Researcher: This site on an HNH endonuclease mixes greasy helical surface with charged and polar side chains, so a partner has to shield the first from water while accommodating the second. The starting binder is a 92-residue minibinder.

Target: MSKMFYPILARRKEYETKKSGGYYKYSYYRAVIEEDCKQRCVYCDLLLREHAFEGMHLDHFRPQSLFNELTNDPCNLVLSCPKCNALKTNHWPCARVTIDSPSHDNNIGFIDPFAEKMRDYLTVDKDGVIRSAKKPADYIIELLKLNRASRILLRKRRLQISTALNMKELLDKQIDALFNDLAKDDCNKAQILKKYQKLKRVNTILTEIICQI

Starting binder: DDDDDEIDKLILEIFKKLILLLIEFIADKDKKGEKIVETFISLFPPADIFGDDGIDKEDLDKLNKAIDDGDEKKVSKIINKIFKRFKKKKKK

The two are predicted to dock like this:
Amino acid sequence: MSKMFYPILARRKEYETKKSGGYYKYSYYRAVIEEDCKQRCVYCDLLLREHAFEGMHLDHFRPQSLFNELTNDPCNLVLSCPKCNALKTNHWPCARVTIDSPSHDNNIGFIDPFAEKMRDYLTVDKDGVIRSAKKPADYIIELLKLNRASRILLRKRRLQISTALNMKELLDKQIDALFNDLAKDDCNKAQILKKYQKLKRVNTILTEIICQI
Amino acid sequence: DDDDDEIDKLILEIFKKLILLLIEFIADKDKKGEKIVETFISLFPPADIFGDDGIDKEDLDKLNKAIDDGDEKKVSKIINKIFKRFKKKKKK
């Protein structure tokens, strides 16, 4: 279980509008949508920094072909990696009766990450594999190929970095404890220095490994 | 020294977890993982912790083979053996 995957998202209260009324062209909102999506693809959870070379797309969650009136509505924009954007295209298996028609029904469709919690539907296991916890997650995993090898590897690397950072936290706490021991009247300074030298060497190794993950 | 034992236990646990990560990097068979393994091998074992003659060639060969095989239990056993050997040398 990891809080590092599929964080709870919330849209800002309001998006900027033109003085004449209405929204700017949707591309105007890229930066604020990136912030609201916490710098990640809402579908596969890929971080912007994990994909720095290719960037992200603004995706119309409700596709333009069926929801043309929402084209420039930033409440219909999410951040998507190029692969998820290409695979989703204009797929929308639910019937459209109104603009607010459900995004999923009969165990198929998409989860609005700002209206629902992605974590209720999708989990990431210890090997980096996305698992379905609730329908329509099965549909989404298959359609968007969320478990393609490159994505599993990236999620696994994120877990590995977290493990290494946890080890560094434990090491830092032990170093802090030595510093507190140094303040004691009866401290053995030679012994404290010996312990510190051991911990400093381990910290060097751990830091080098973390930098390369 | 009881405090030395606790620090040595922490260091052992960190190395065990690092070696388990290396096994995962080897299994993933990517170039980034290979560089991480090379970095660890170049730094391991640190003389500051294990002494100047800390690990003989036989132990290194066994460890490298266990890492290549992805045998987590054998890697753990070899590391424990090496660390116990160094703790006993320090008591002379």
């Amino acid at each position: 279980m990891s809080k590092m995957f599929y964080p709870i998202l919330a849209r800002r209260k309001e998006y900027e509008t033109k003085k004449s009324g209405g929204y700017y062209k949707y591309s105007y909102y890229r930066a604020v949508i990136e912030e609201d999506c916490k710098q990640r693809c809402v579908y596969c959870d890929l971080l912007l920094r994990e994909h720095a070379f290719e960037g992200m797309h603004l995706d119309h969650f409700r596709p333009q072909s069926l929801f043309n009136e929402l084209t420039n509505d930033p409440c219909n924009l999410v951040l998507s990696c190029p692969k998820c954007n290409a695979l989703k295209t204009n797929h929308w298996p639910c019937a459209r009766v109104t603009i607010d028609s459900p995004s999923h029904d009969n165990n198929i469709g998409f989860i609005d990450p700002f209206a629902e919690k992605m974590r209720d539907y999708l989990t990431v296991d210890k090997d980096g594999v996305i698992r379905s916890a609730k329908k329509p997650a099965d549909y989404i995993i298959e359609l968007l190929k969320l478990n393609r090898a490159s994505r599993i590897l990236l999620r696994k690397r994120r877990l590995q970095i977290s493990t290494a950072l946890n080890m560094k936290e434990l090491l830092d706490k032990q170093i802090d404890a030595l510093f507190n021991d140094l303040a004691k009247d009866d401290c053995n300074k030679a012994q404290i220095l010996k312990k510190y030298q051991k911990l400093k060497r381990v910290n060097t190794i751990l830091t080098e490994i973390i930098c390369q993950i | 020294d009881d405090d030395d034992d606790e620090i040595d236990k922490l260091i052992l646990e960190i190395f065990k977890k690092l070696i388990l990560l290396l096994i995962e990097f080897i299994a993933d068979k990517d170039k980034k993982g290979e560089k991480i393994v090379e970095t660890f091998i170049s730094l391991f074992p640190p003389a500051d912790i294990f002494g100047d003659d800390g690990i003989d060639k036989e132990d290194l060969d066994k460890l490298n083979k266990a890492i290549d095989d992805g045998d987590e239990k054998k890697v753990s056993k070899i590391i424990n053996k090496i660390f116990k050997r160094f703790k006993k040398k320090k008591k002379k």

Modeller: The structures and every shift in binding are computed, with no measurement to confirm them. Each candidate is compared with the incumbent, the best design so far. The target residues we discuss are all numbered above 150, and lower numbers belong to the binder.

Researcher: Would L18F, in the binder's first helix, be preferred over the starting design?

Modeller: No, the starting design is predicted to bind better. L18 rests against the target's M167, L206 and I209, whereas the phenylalanine candidate cannot be placed reliably. The ring is still hydrophobic, so its bulk or shape is the likely trouble.

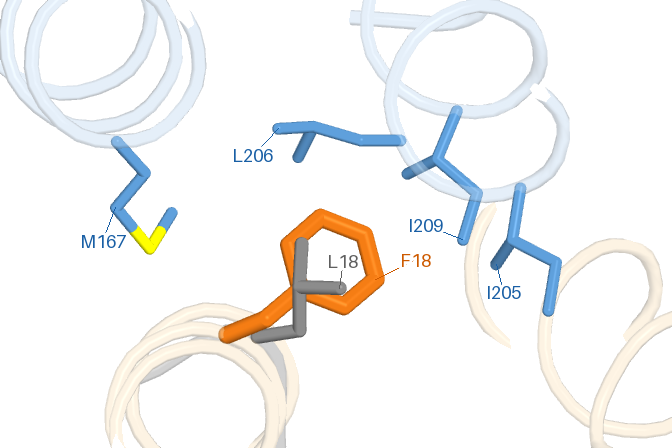
L18F near target M167, I205, L206 and I209, with the old side chain gray, the new one orange and target residues blue. Each close-up shows one of several predicted models, with close polar atoms joined by dashes; the text goes by what most predictions agree on, which may be fewer bonds.

Researcher: Does I49L, in the third helix, reduce the binder's hold?

Modeller: Yes, the predicted hold is reduced. I49 only grazes target V202, yet leucine leaves the binding arrangement uncertain. So faint a contact does not explain the loss.

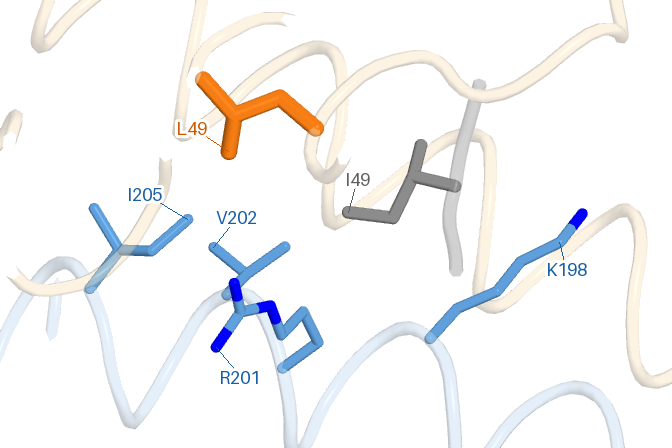
I49L laid onto the earlier design's pose, near target K198, R201, V202 and I205.

Researcher: How would you classify the effect on binding of L21I, in the first helix?

Modeller: Greatly increased, in the prediction. L21 touches target Q160, and isoleucine keeps that contact while also reaching I213. Elsewhere, binder L10 gains L171, I14 gains L206 and T39 gains I209, while packing is lost between L18 and M167, F25 and Q160, and K32 and I213. Branching nearer the backbone may seat the helix better. This candidate becomes the incumbent.

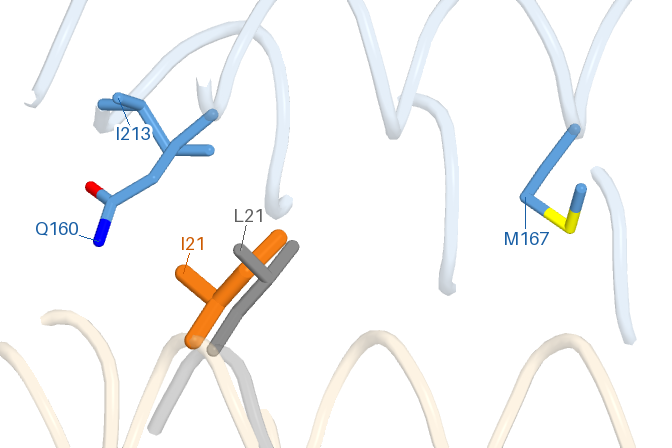
L21I with target Q160, M167 and I213.

Researcher: Is it correct that K35L, in the second helix, outperforms the incumbent?

Modeller: No, it is predicted to underperform badly. Leucine lies against target Q212 as lysine does, but the recently gained contacts of I14 with L206 and T39 with I209 disappear. The cost may come from that wider loosening.

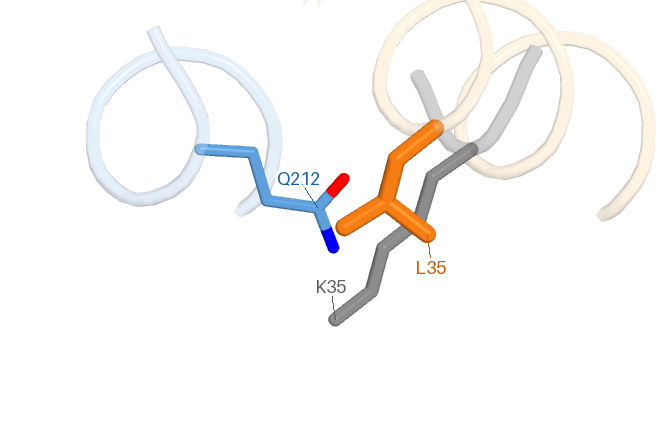
K35L beside target Q212.

Researcher: Would S42G, in the same helix, be preferred for engaging the target?

Modeller: No, predicted binding is about the same. Neither serine nor glycine makes a lasting target contact here, which probably explains the indifference. The incumbent keeps its serine.

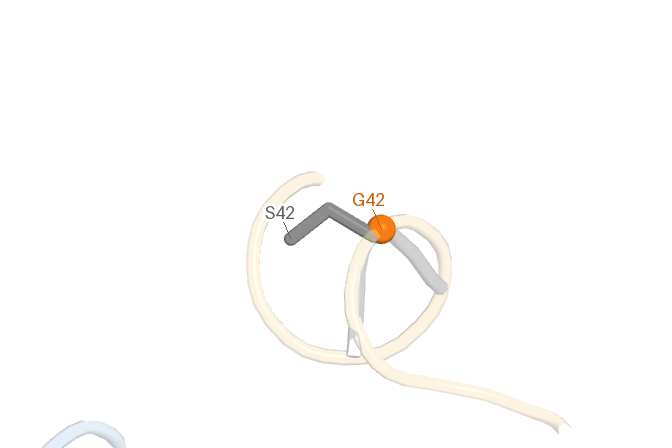
S42G, with no target residue near enough to draw.

Researcher: Does L10N, in the first helix, loosen the hold?

Modeller: Yes, the modelled hold is much weaker. L10 nestles against target L170, L171 and Q174, and with asparagine no dependable complex emerges. An amide needs hydrogen-bond partners when it leaves water, and this largely greasy patch probably offers too little compensation.

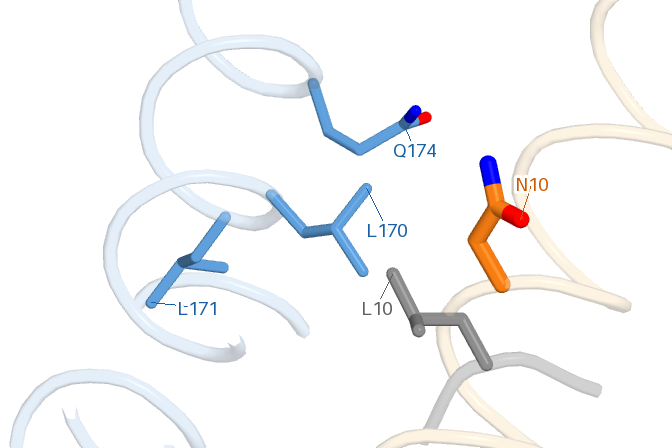
L10N with target L170, L171 and Q174.

Researcher: Is binding increased, decreased or unchanged by the neighbouring substitution I11F?

Modeller: Sharply decreased, as computed. I11 fits among target K198, L199 and V202, a reminder that lysine's hydrocarbon stem can serve as packing surface. The phenylalanine candidate has no trustworthy placement, suggesting that the space cannot take a broad, rigid ring.

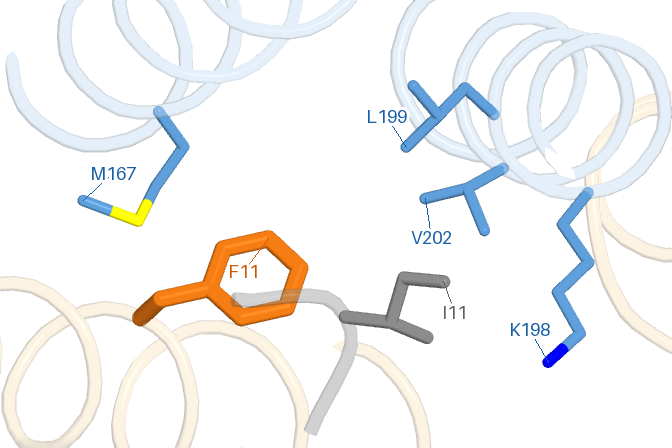
I11F laid onto the earlier pose, with target M167, K198, L199 and V202.

Researcher: Does E13Y, also in the first helix, outperform the incumbent?

Modeller: No, predicted performance is on par. Glutamate only brushes target M167, while tyrosine leans on it. Binder L18 also regains M167 and D48 meets R201, but I11 loses L199. These shifts may offset one another, and the substitution is not kept.

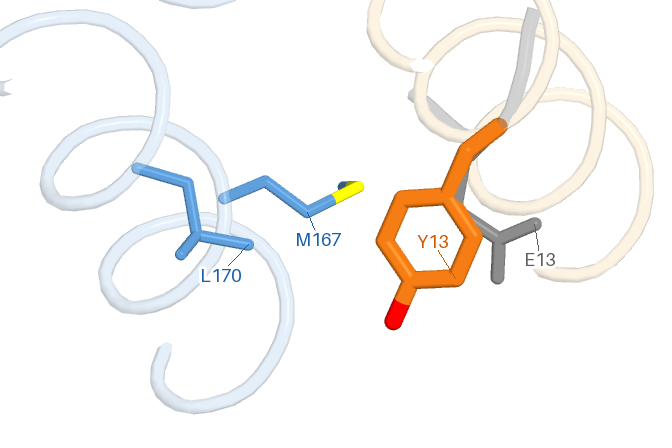
E13Y near target M167 and L170.

Researcher: Would D28N, late in the first helix, be preferred over the incumbent?

Modeller: No, the incumbent is predicted to bind far better. D28 touches target L153 and forms salt bridges with K156 and R157. Asparagine keeps the L153 contact but loses the bridges, and binder T39 slips off I209. Because the side chains are nearly the same size, the missing negative charge is the likely cause.

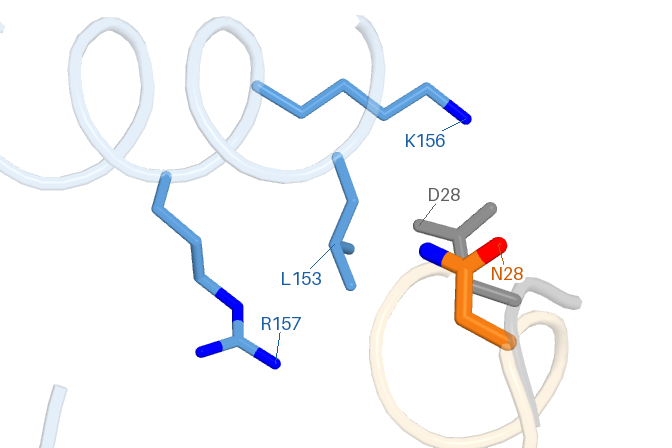
D28N with target L153, K156 and R157.

Researcher: Does K35F reduce how well the binder holds on?

Modeller: Yes, the expected hold is greatly reduced. Lysine lies along target Q212, while phenylalanine leaves the complex unresolved. Since leucine also fares badly, this second-helix position seems to suit a flexible, charged side chain better than a hydrophobic one.

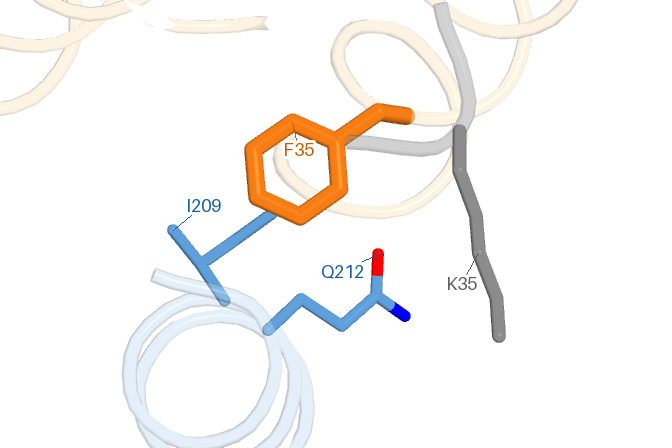
K35F laid onto the earlier pose, near target I209 and Q212.

Researcher: How does D48R, in the third helix, affect binding?

Modeller: It is essentially unchanged in the prediction. Aspartate skims target K198 and R201, and arginine settles against R201. Binder L43 gains E208 while P46 loses R201. The charge reversal may be tolerated because D48 has no salt bridge to lose in this incumbent, which stays.

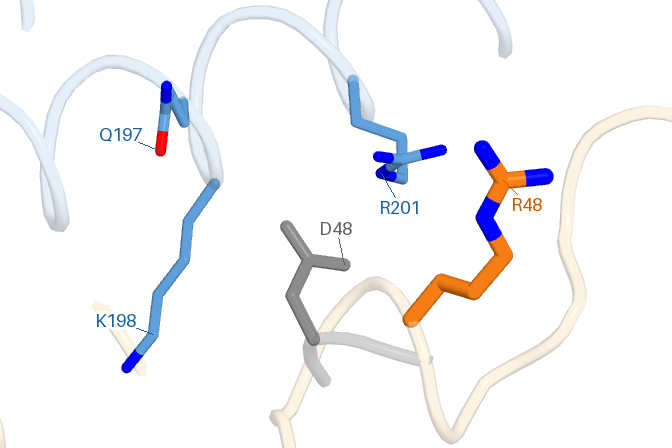
D48R with target Q197, K198 and R201.

Researcher: Is it fair to say that D3Y, early in the first helix, outperforms the incumbent?

Modeller: No, the two are modelled as about level. In the incumbent, D3 sits near the like charge of target D181, and tyrosine makes no persistent contact. Removing that apparent repulsion brings no clear benefit, perhaps because water already screens it. D3 stays.

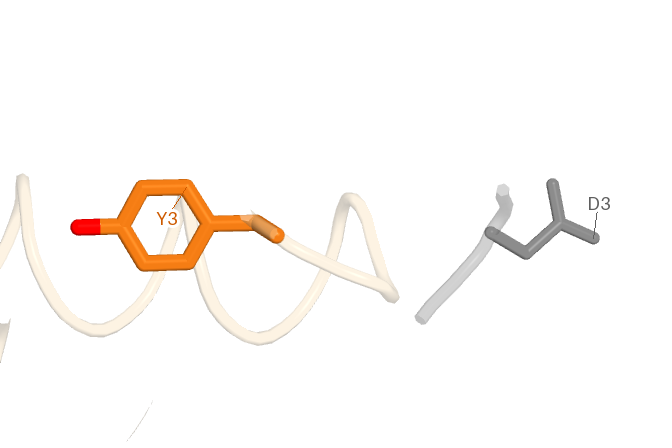
D3Y, with the old binder laid onto the new pose and no target residue close enough to draw.

Researcher: Would D30I, in the loop after the first helix, be preferred?

Modeller: No, predicted binding strongly favors the incumbent. D30 rests on target R157 and forms a salt bridge with it, while the isoleucine candidate finds no convincing position. Hydrocarbon cannot pair with arginine's charge, which plausibly accounts for the loss.

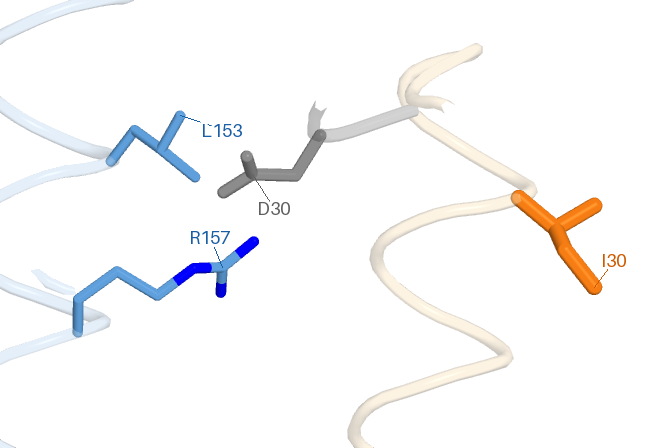
D30I laid onto the earlier pose, near target L153 and R157.

Researcher: Does I14K, midway along the first helix, weaken the hold?

Modeller: Yes, severely, according to the prediction. I14 is surrounded by target M167, L171, V202 and L206, and with lysine the binder cannot be located with confidence. Burying a charge among those nonpolar side chains is probably too costly.

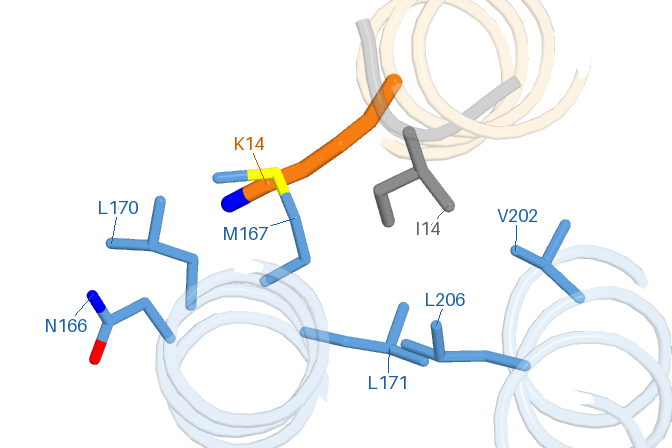
I14K laid onto the earlier pose, with target N166, M167, L170, L171, V202 and L206.

Researcher: How would you classify P45E, in the loop after the second helix?

Modeller: Predicted binding is increased. Proline has no stable target contact, and glutamate only just reaches R201. Around it, binder F40 gains I205, L43 gains E208 and D48 gains R201, which P46 gives up. Replacing the rigid proline may let the flanking helices settle. The incumbent is now L21I+P45E.

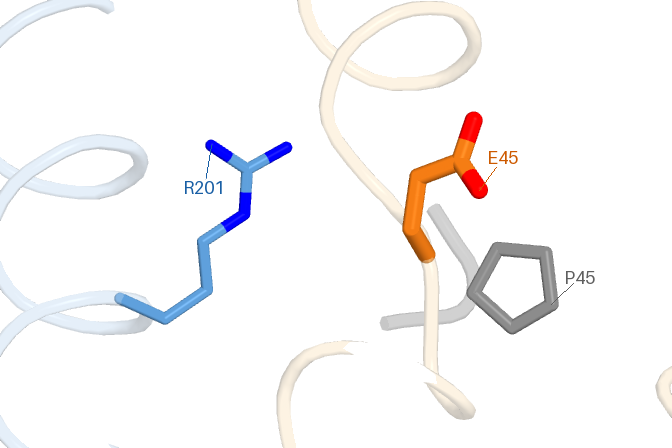
P45E near target R201.

Researcher: Does L18Y outperform this incumbent?

Modeller: No, it is predicted to fall far behind. Here L18 contacts target L206 and I209, and tyrosine yields no reliable binding geometry. Together with the phenylalanine result, this suggests that aromatic rings fit poorly, and burying a hydroxyl may add a penalty.

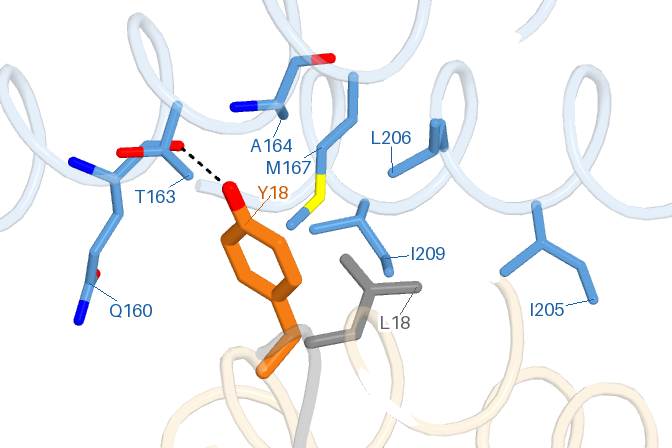
L18Y with target Q160, T163, A164, M167, I205, L206 and I209.

Researcher: Would E45R, back in that loop, be preferred for engaging the target?

Modeller: Yes, it is predicted to bind better. Glutamate's glancing contact with target R201 goes, and arginine has no consistent partner, so the contacts do not explain the gain. With opposite charges each improving on proline, attraction to R201 is an unlikely explanation. Arginine is carried forward.

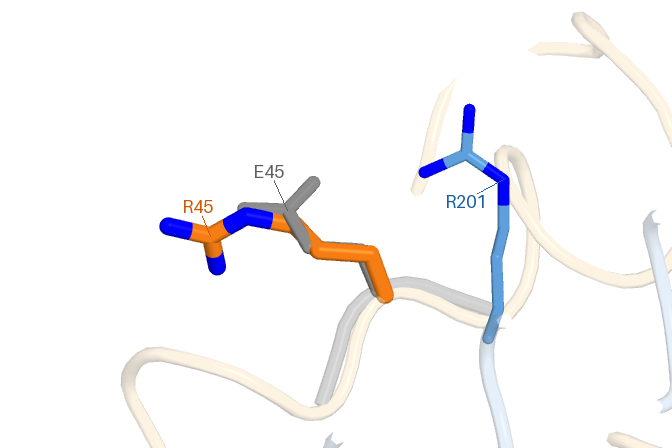
E45R near target R201.

Researcher: Does L43W, in the second helix, reduce the hold?

Modeller: Yes, the computed hold is reduced. Leucine spans target I205 and E208, whereas tryptophan keeps only I205. The larger side chain apparently matches this surface less well, so leucine stays.

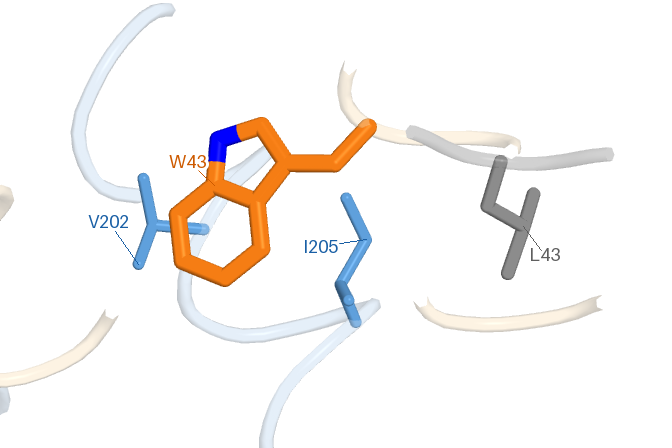
L43W with target V202 and I205, the old binder laid onto the new pose.

Researcher: Which design is best overall?

Modeller: L21I+P45R, relative to the start. It is predicted to bind far better than the starting design, and its interface is modelled with confidence.

Final binder: DDDDDEIDKLILEIFKKLILILIEFIADKDKKGEKIVETFISLFRPADIFGDDGIDKEDLDKLNKAIDDGDEKKVSKIINKIFKRFKKKKKK

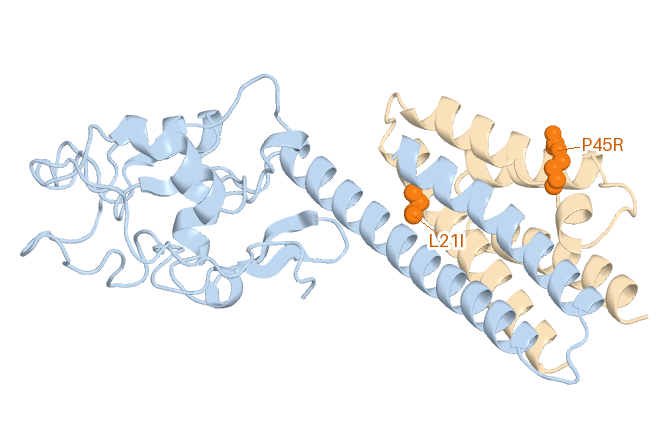
The whole final complex, with the target pale blue, the binder pale orange and the side chains changed by L21I+P45R as orange spheres.

Researcher: What does this target want from a binder?

Modeller: The predictions favor an aliphatic stripe along the binder's first helix, made of L10, I11, I14, L18 and I21, facing target residues that include M167, L170, V202, L206, I209 and I213. Shape matters, with isoleucine preferred to leucine at 21 and also at 49 in the third helix. Binder F15, F25, I36 and F40 extend the packing, although no substitution tests them.

They also favor negative charge at binder 28 and 30, opposite the target's K156 and R157 patch, along with lysine at 35 and leucine at 43. At 45, arginine leads glutamate and then proline, while 3, 13, 42 and 48 tolerate the substitutions tried. The predictions argue against polar or charged side chains at 10 and 14, aromatic rings at 11, 18 and 43, hydrophobic replacements at 35, and removing the acids that pair with the target's basic patch.